Scientist: The target is a bacterial YbhB/YbcL family Raf kinase inhibitor-like protein. Its sequence is MSLQLTSTSFEAGGEIPRRHTCEGEDLSPPLAWTGVPEGTESFALIVDDPDAPDPRAPRMTWVHWVLYDLPADVRELPEGVRTLPPGTREGKNDWRRTGYGGPCPPIGRHRYVHKLYALDAVLGDLGTPTKAELEAAMKGHVLARAELVGTYRKSAR

The starting design is an 88-residue helical minibinder: MTEEEMFEEMREIMKGLTPDEVYALLGQIGFFEAFEKVKEKNGLEGVELELEDYESPEEFEEALIELIKKHPELRPLAEVFKRFKEEQ

Predicted complex (target, then binder):
């Protein structure tokens, strides 16, 4: 059974509800996973947007959420999570702060890729790492990876 | 392009955005990356402009404009905005 990541708020490839975006309450989506491999000691979660600033001419990937050291017995994060599971550590998104930042694409419909990694180790205190720093620390420890893609386009004003 | 036309384009691009939107837009179009490179090339490493230091995006916009007026070496930063607008 392979690692799988889902949300009760949107289907894979579907539109992310407004409440999870800058046009609403900016609440993190509910996430759940199954198919956890044997030997998993922790999880990491990275949410990013590869279509920034414009999906017709993307320049860079914008990072929305970085979590690591999620406990091996955790199988979900509730909508708008504020109290993370004990032991969970945070990294920096591309606004240079911890926590979730919701979709807010300046132009067009962007993809928001939610990436869950099952790791064979607890990484320990890395401070508040960037995505790149977390990825470097995960190297050699990834047992499995799952993706869930949602999309969003801002309302016309 | 005249100096005034350049500043008008910068204002138009940022018009109506929240602080978080301005920050993300600047990052996504490569403004912060260009800012650091131009500072390094011109010995201006001590020059800083932080979005959180301003009460509104409009105050940040004007601070950026004033900074470019004060340090003409930063004028090439306007090309980042021009390239983004032309791609639209």
């Amino acid at each position: 059974m392979s690692l799988q990541l889902t949300s009760t708020s949107f289907e894979a490839g579907g539109e992310i509800p407004r409440r999870h975006t800058c046009e609403g309450e900016d609440l993190s989506p509910p996430l759940a996973w199954t198919g956890v491999p044997e030997g998993t000691e922790s999880f990491a979660l990275i949410v990013d947007d590869p279509d920034a600033p414009d999906p017709r001419a993307p320049r860079m990937t914008w990072v929305h959420w970085v979590l690591y050291d999620l406990p091996a017995d955790v199988r979900e994060l509730p909508e708008g999570v504020r109290t993370l599971p004990p032991g969970t550590r945070e990294g920096k998104n591309d606004w240079r702060r911890t926590g979730y930042g919701g979709p807010c694409p300046p132009i067009g419909r962007h993809r928001y890729v939610h990436k869950l990694y099952a790791l064979d180790a607890v990484l320990g205190d890395l401070g508040t790492p960037t995505k790149a720093e977390l990825e470097a620390a995960m190297k050699g420890h990834v047992l499995a990876r799952a993706e869930l893609v949602g999309t969003y386009r801002k309302s016309a004003r | 392009m005249t100096e005034e036309e350049m500043f008008e384009e910068m204002r138009e691009i940022m018009k109506g955005l929240t602080p978080d939107e301005v920050y993300a837009l600047l990052g996504q179009i490569g403004f912060f990356e260009a800012f650091e490179k131009v500072k390094e090339k011109n010995g201006l490493e001590g020059v800083e402009l932080e979005l959180e230091d301003y009460e509104s995006p409009e105050e940040f916009e004007e601070a950026l404009i004033e900074l470019i007026k004060k340090h003409p070496e930063l004028r090439p930063l306007a090309e980042v905005f021009k390239r983004f607008k032309e791609e639209q």

Where does it sit?

Colleague: On a site made mostly of loops, including the target's Pro53, Trp95 and Cys104 to Ile107, with Trp62 on a strand. The binder meets it mainly through helix 2. All structures and binding outcomes here are computed, not measured.

Scientist: First comes Val22Ala, at a helix 2 position without lasting target contact. What happens?

Colleague: Predicted binding is improved. Alanine makes no lasting contact either, so the contacts don't explain it. This variant becomes the template, the best design so far, on which new mutations are made and judged.

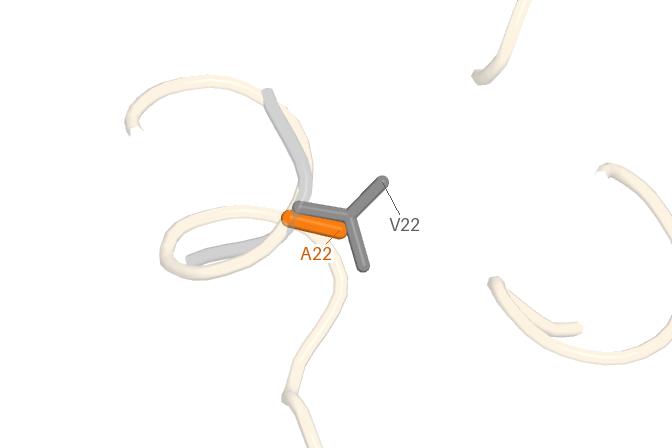
Val22Ala, with no target residue close enough to draw; close-ups show old side chains gray, new ones orange and target residues blue. Only one of the repeated predictions is pictured each time, with dashes for its possible hydrogen bonds; the text counts only contacts that most of the models share.

Scientist: What about Leu25Met, Gln28Glu and Gln88Leu? Leu25 touches the target's Pro106, Gln28 its Ala52, Pro53, Met60 and Trp62, and the terminal Gln88 its Ile107.

Colleague: That is predicted to bind far worse, with no reliable placement. A charge among those nonpolar neighbours may be costly, but this variant doesn't separate the mutations.

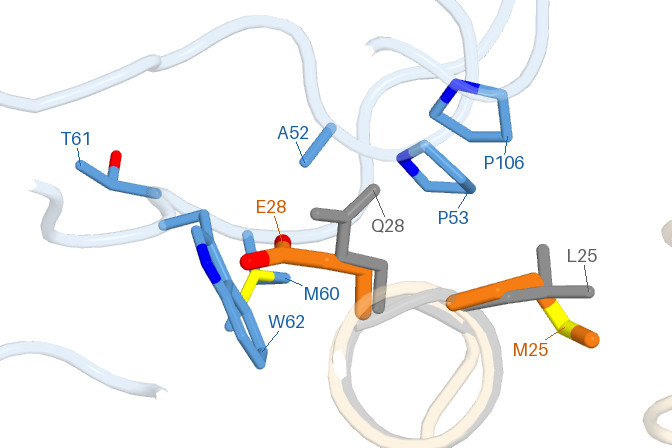
Gln28Glu and Leu25Met overlaid on the template's pose, with target Ala52, Pro53, Met60, Trp62 and Pro106.

Scientist: And Glu36Asp with Phe84Tyr? Glu36, in helix 3, is off the interface; Phe84, in helix 5, rests against target Pro53 and Ile107.

Colleague: The pair underperforms in silico. Tyr84 trades Pro53 for Pro106, and Asp36 engages nothing. The binder's Glu87 nears target Asp54, while Tyr23 and Gln88 lose contacts. Repulsion may contribute, though neither mutation can be singled out.

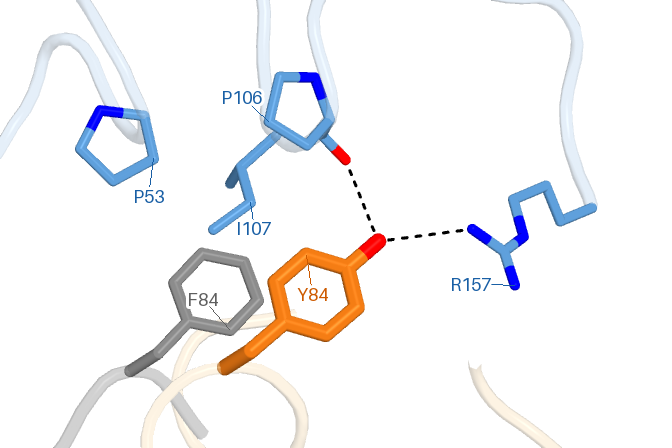
Phe84Tyr beside target Pro53, Pro106, Ile107 and Arg157.

Scientist: Take Gln28Arg, Arg83Tyr and Glu87Lys. Gln28 has its nonpolar neighbours. In helix 5, Arg83 lies near target Arg59, while Glu87 forms a salt bridge with Arg59 and a backbone hydrogen bond with target Arg56.

Colleague: Predicted binding is sharply reduced, and no dependable pose emerges. Arginine may fit poorly at position 28, and Lys87 could repel Arg59.

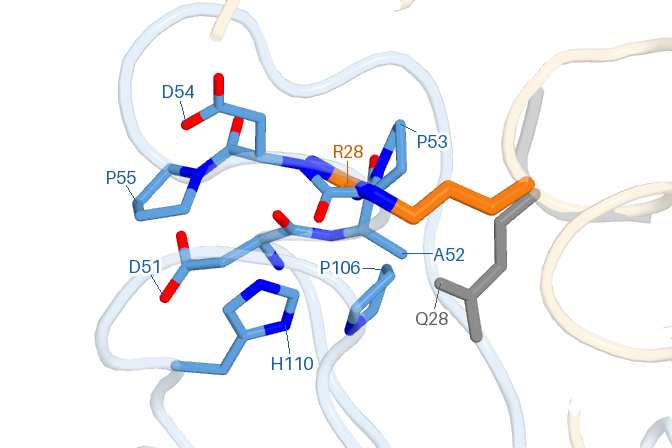
Gln28Arg overlaid on the template's pose, with target Ala52, Pro53, Asp54, Pro106 and His110.

Scientist: How about Gly16His, Glu21Lys and Tyr23Met? Gly16, in helix 1, grazes target Arg157. In helix 2, Glu21 touches target Cys104 and pairs with Lys154; Tyr23 lies against target Trp62, Trp95 and Arg96, hydrogen-bonding to the arginine.

Colleague: Together they are expected to reduce affinity greatly, and the binder's position becomes uncertain. Plausibly, the charge reversal turns attraction to Lys154 into repulsion, while methionine lacks the flat ring that suits the tryptophans.

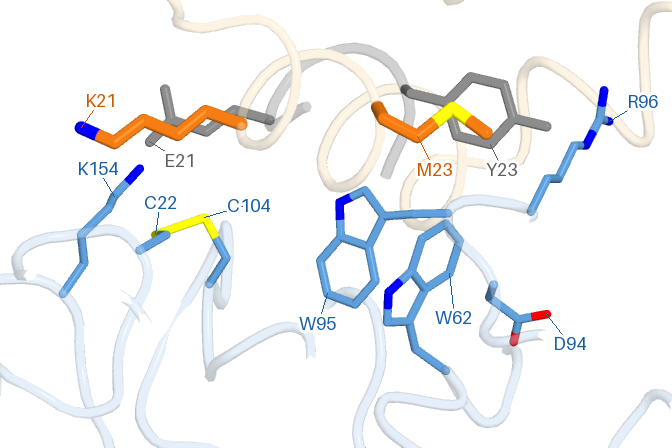
Tyr23Met and Glu21Lys with target Trp62, Trp95, Arg96, Cys104 and Lys154.

Scientist: What do Glu21Asn and Glu87Ile do? Those glutamates pair with target Lys154 and Arg59, respectively.

Colleague: The variant is predicted to bind worse. It adopts a different pose, with Asn21 against target Met60 and Ile87 disengaged. The lost salt bridges may have helped orient this template, but their separate roles are unresolved.

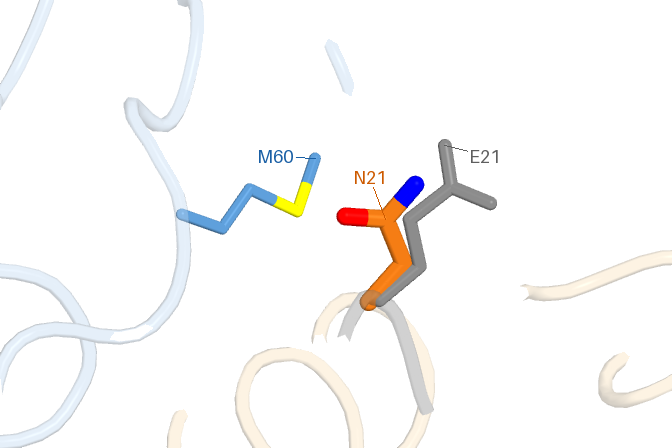
Glu21Asn beside target Met60, with the template overlaid on the new pose.

Scientist: Consider Asp20Asn, Phe84Tyr and Lys85Leu. Asp20, in helix 2, pairs with target Arg97 and meets Trp95 through packing and a backbone hydrogen bond. Phe84 touches target Pro53 and Ile107; Lys85 has no regular partner.

Colleague: This combination is expected to enhance affinity and becomes the template. Asn20 keeps the Trp95 contacts and replaces the salt bridge with hydrogen bonds to Trp95 and Arg97. Tyr84 touches Ile107, and Leu85 stays uninvolved. Along helix 2, Glu21 gains target Cys22, Ala24 trades target Trp62 for Cys104, and Gln28 gains target Pro106, while Tyr23 and Ile29 lose contacts.

An amide both donates and accepts hydrogen bonds, which may suit position 20. Still, no mutation is isolated, and Phe84Tyr also appears in an underperforming variant.

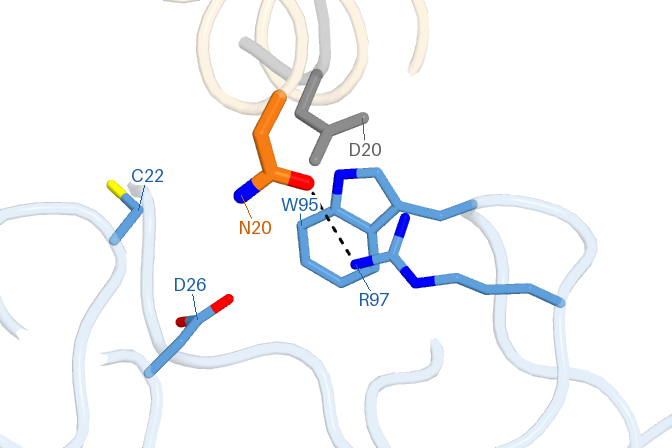
Asp20Asn with target Cys22, Asp26, Trp95 and Arg97.

Scientist: Now Glu21Tyr, Leu25Arg and Tyr84Ile? Glu21 meets the target's Cys22, Cys104 and Lys154, Leu25 its Pro106, and Tyr84 its Ile107.

Colleague: They are predicted to be very damaging, leaving no trustworthy complex. Removing a salt bridge and putting a charge against proline are both possible causes.

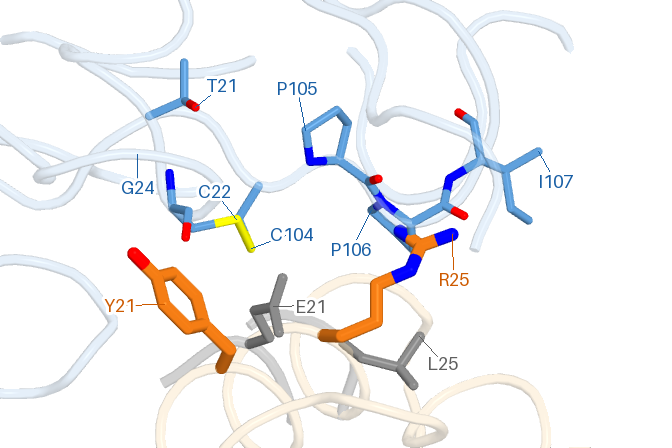
Glu21Tyr and Leu25Arg overlaid on the template's pose, with target Cys22, Cys104, Pro106 and Ile107.

Scientist: What of Ala24Trp with Gln28Tyr? Ala24 sits against target Trp95 and Cys104, and Gln28 against target Ala52, Pro53, Trp62 and Pro106.

Colleague: That variant underperforms badly in silico and cannot be placed with confidence. Helix 2 probably lies too close to the target to accommodate these rings.

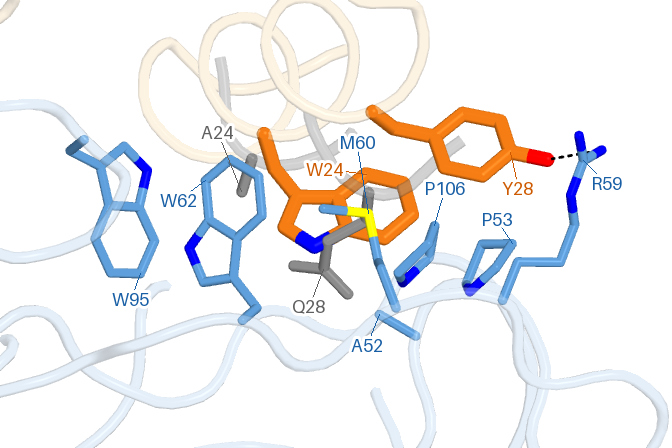
Gln28Tyr and Ala24Trp with target Ala52, Pro53, Trp62, Trp95 and Pro106.

Scientist: And Ala24Tyr with Arg83Gln? Ala24 has those same partners, and Arg83 leans on target Arg59 despite their like charges.

Colleague: Predicted binding is greatly reduced, with no clear docking position. Both variants with a large ring at position 24 fare poorly, suggesting crowding, although neither changes it alone.

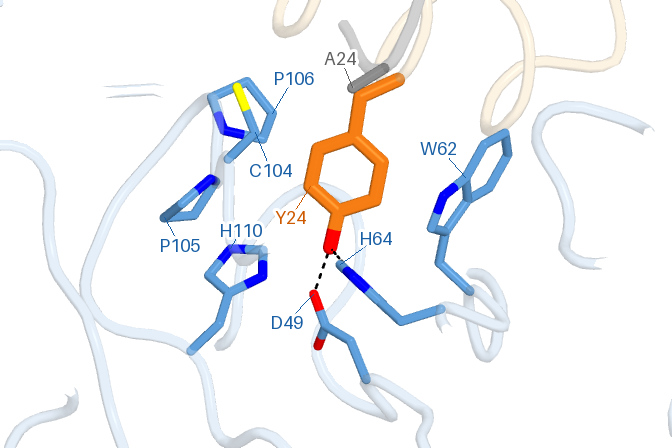
Ala24Tyr with target Asp49, Trp62, His64, Cys104 and Pro106.

Scientist: What does Gln28Glu do alone, where glutamine touches target Ala52, Pro53, Trp62 and Pro106?

Colleague: It is expected to reduce affinity steeply, and the pose is unresolved. Glutamate has nearly the same shape, so the likely problem is chemistry: it brings a charge into nonpolar surroundings and gives up the amide's hydrogen bond donor.

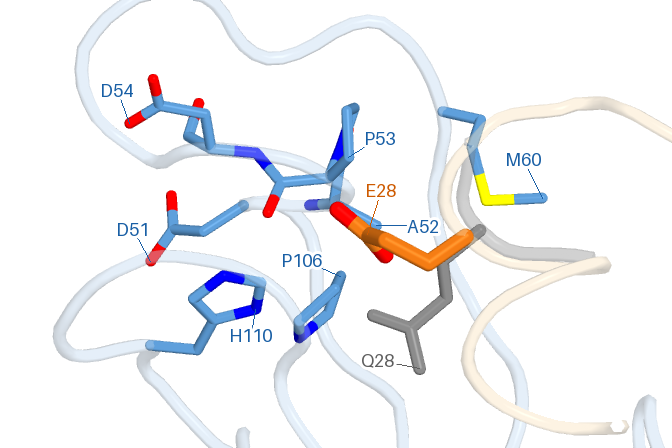
Gln28Glu overlaid on the template's pose, with target Asp51, Ala52, Pro53, Asp54 and Pro106.

Scientist: Then Tyr23Gly, Gln28Phe and Tyr84Phe? Tyr23 contacts target Trp62 and Trp95, Gln28 occupies that same niche, and Tyr84 meets target Ile107.

Colleague: The variant is predicted to bind much worse, without a credible arrangement. Glycine removes aromatic packing and may loosen the helix, while phenylalanine may be too bulky at position 28.

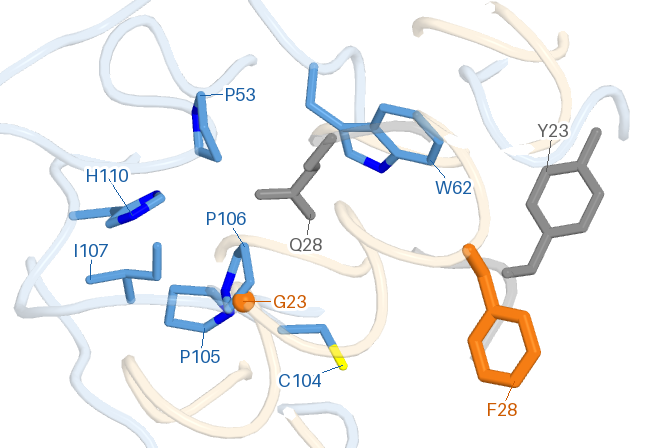
Gln28Phe and Tyr23Gly overlaid on the template's pose, with target Pro53, Trp62, Cys104 and Pro106.

Scientist: How does Phe32Leu fare? Phe32, in helix 3, has no persistent target contact.

Colleague: It is predicted to be highly damaging. Leu32 also stays off the target, yet Asn20 loses a hydrogen bond to target Trp95, Ala24 shifts from target Cys104 to Trp62, and Arg83 no longer rests on target Arg59. Perhaps phenylalanine supports the fold that positions helix 2.

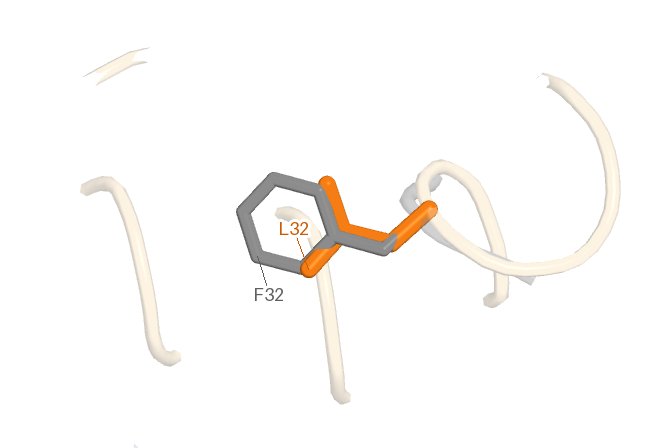
Phe32Leu, with no target residue near enough to draw.

Scientist: And Gln28Gly, at the position facing target Ala52, Pro53, Trp62 and Pro106?

Colleague: Predicted binding is severely reduced, and no convincing pose remains. Glycine presumably leaves the niche empty and makes the helix more flexible.

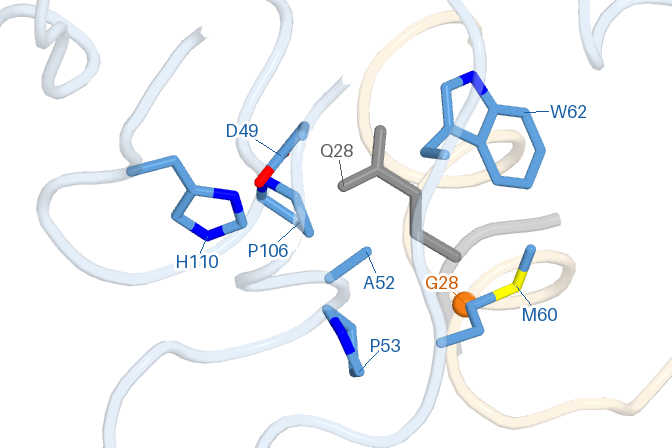
Gln28Gly with target Ala52, Pro53, Met60, Trp62 and Pro106.

Scientist: What about Gly16Glu and Glu87Ala? Gly16 now has no stable contact; Glu87 pairs with target Arg59 but lies near target Asp54.

Colleague: This variant outperforms the template in silico and replaces it. Glu16 rests against target Arg157, and Ala87 just brushes target Asp54 and Ile107. Tyr23 regains target Arg96 and Tyr84 adds target Pro106, while Arg83 loses its packing against Arg59. The Arg157 contact, relief of repulsion from Asp54, or both may outweigh the lost salt bridge.

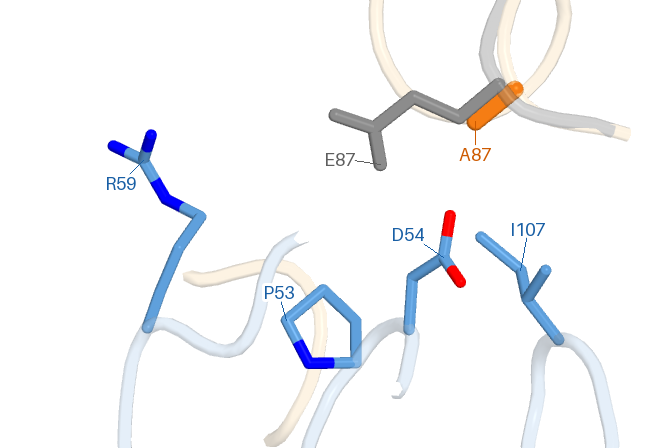
Glu87Ala with target Pro53, Asp54, Arg59 and Ile107.

Scientist: Which design is best overall?

Colleague: That one, carrying Gly16Glu, Asp20Asn, Val22Ala, Phe84Tyr, Lys85Leu and Glu87Ala. It is predicted to bind far better than the start, with a confidently modelled interface. Its sequence is MTEEEMFEEMREIMKELTPNEAYALLGQIGFFEAFEKVKEKNGLEGVELELEDYESPEEFEEALIELIKKHPELRPLAEVFKRYLEAQ

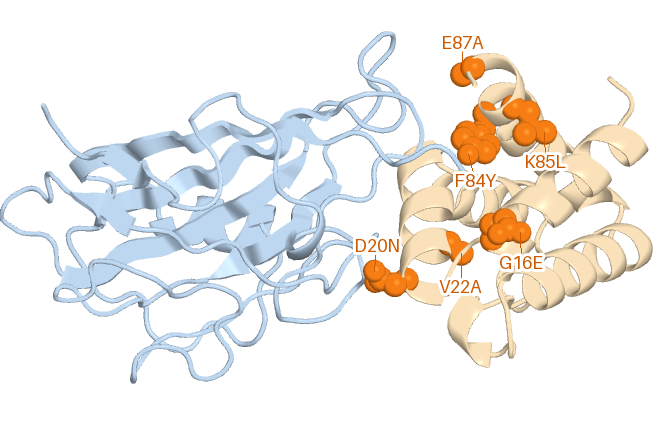
The final complex, with the target pale blue, the binder pale orange and side chains that differ from the start as orange spheres.

Scientist: So what does this target want from a binder?

Colleague: The predictions favor a closely fitting helix 2. The clearest case is Gln28, whose neutral amide sits among the target's Ala52, Pro53, Trp62 and Pro106 and, in the final design, hydrogen-bonds to its Cys104 backbone. On weaker evidence from combined mutations, they favor a small residue at 24, an aromatic at 23 against the tryptophans, a nonpolar one at 25 against Pro106, an acid at 21 for Lys154, and an amide at 20 for Trp95 and Arg97.

At the edges, the best design puts Glu16 by target Arg157, Tyr84 on target Pro106 and Ile107, and a small, neutral Ala87 near target Asp54. The predictions argue against charge, rings or glycine at 28, bulk at 24, and positive charge at 21 or 25. They also favor keeping Phe32, which appears to matter without touching the target.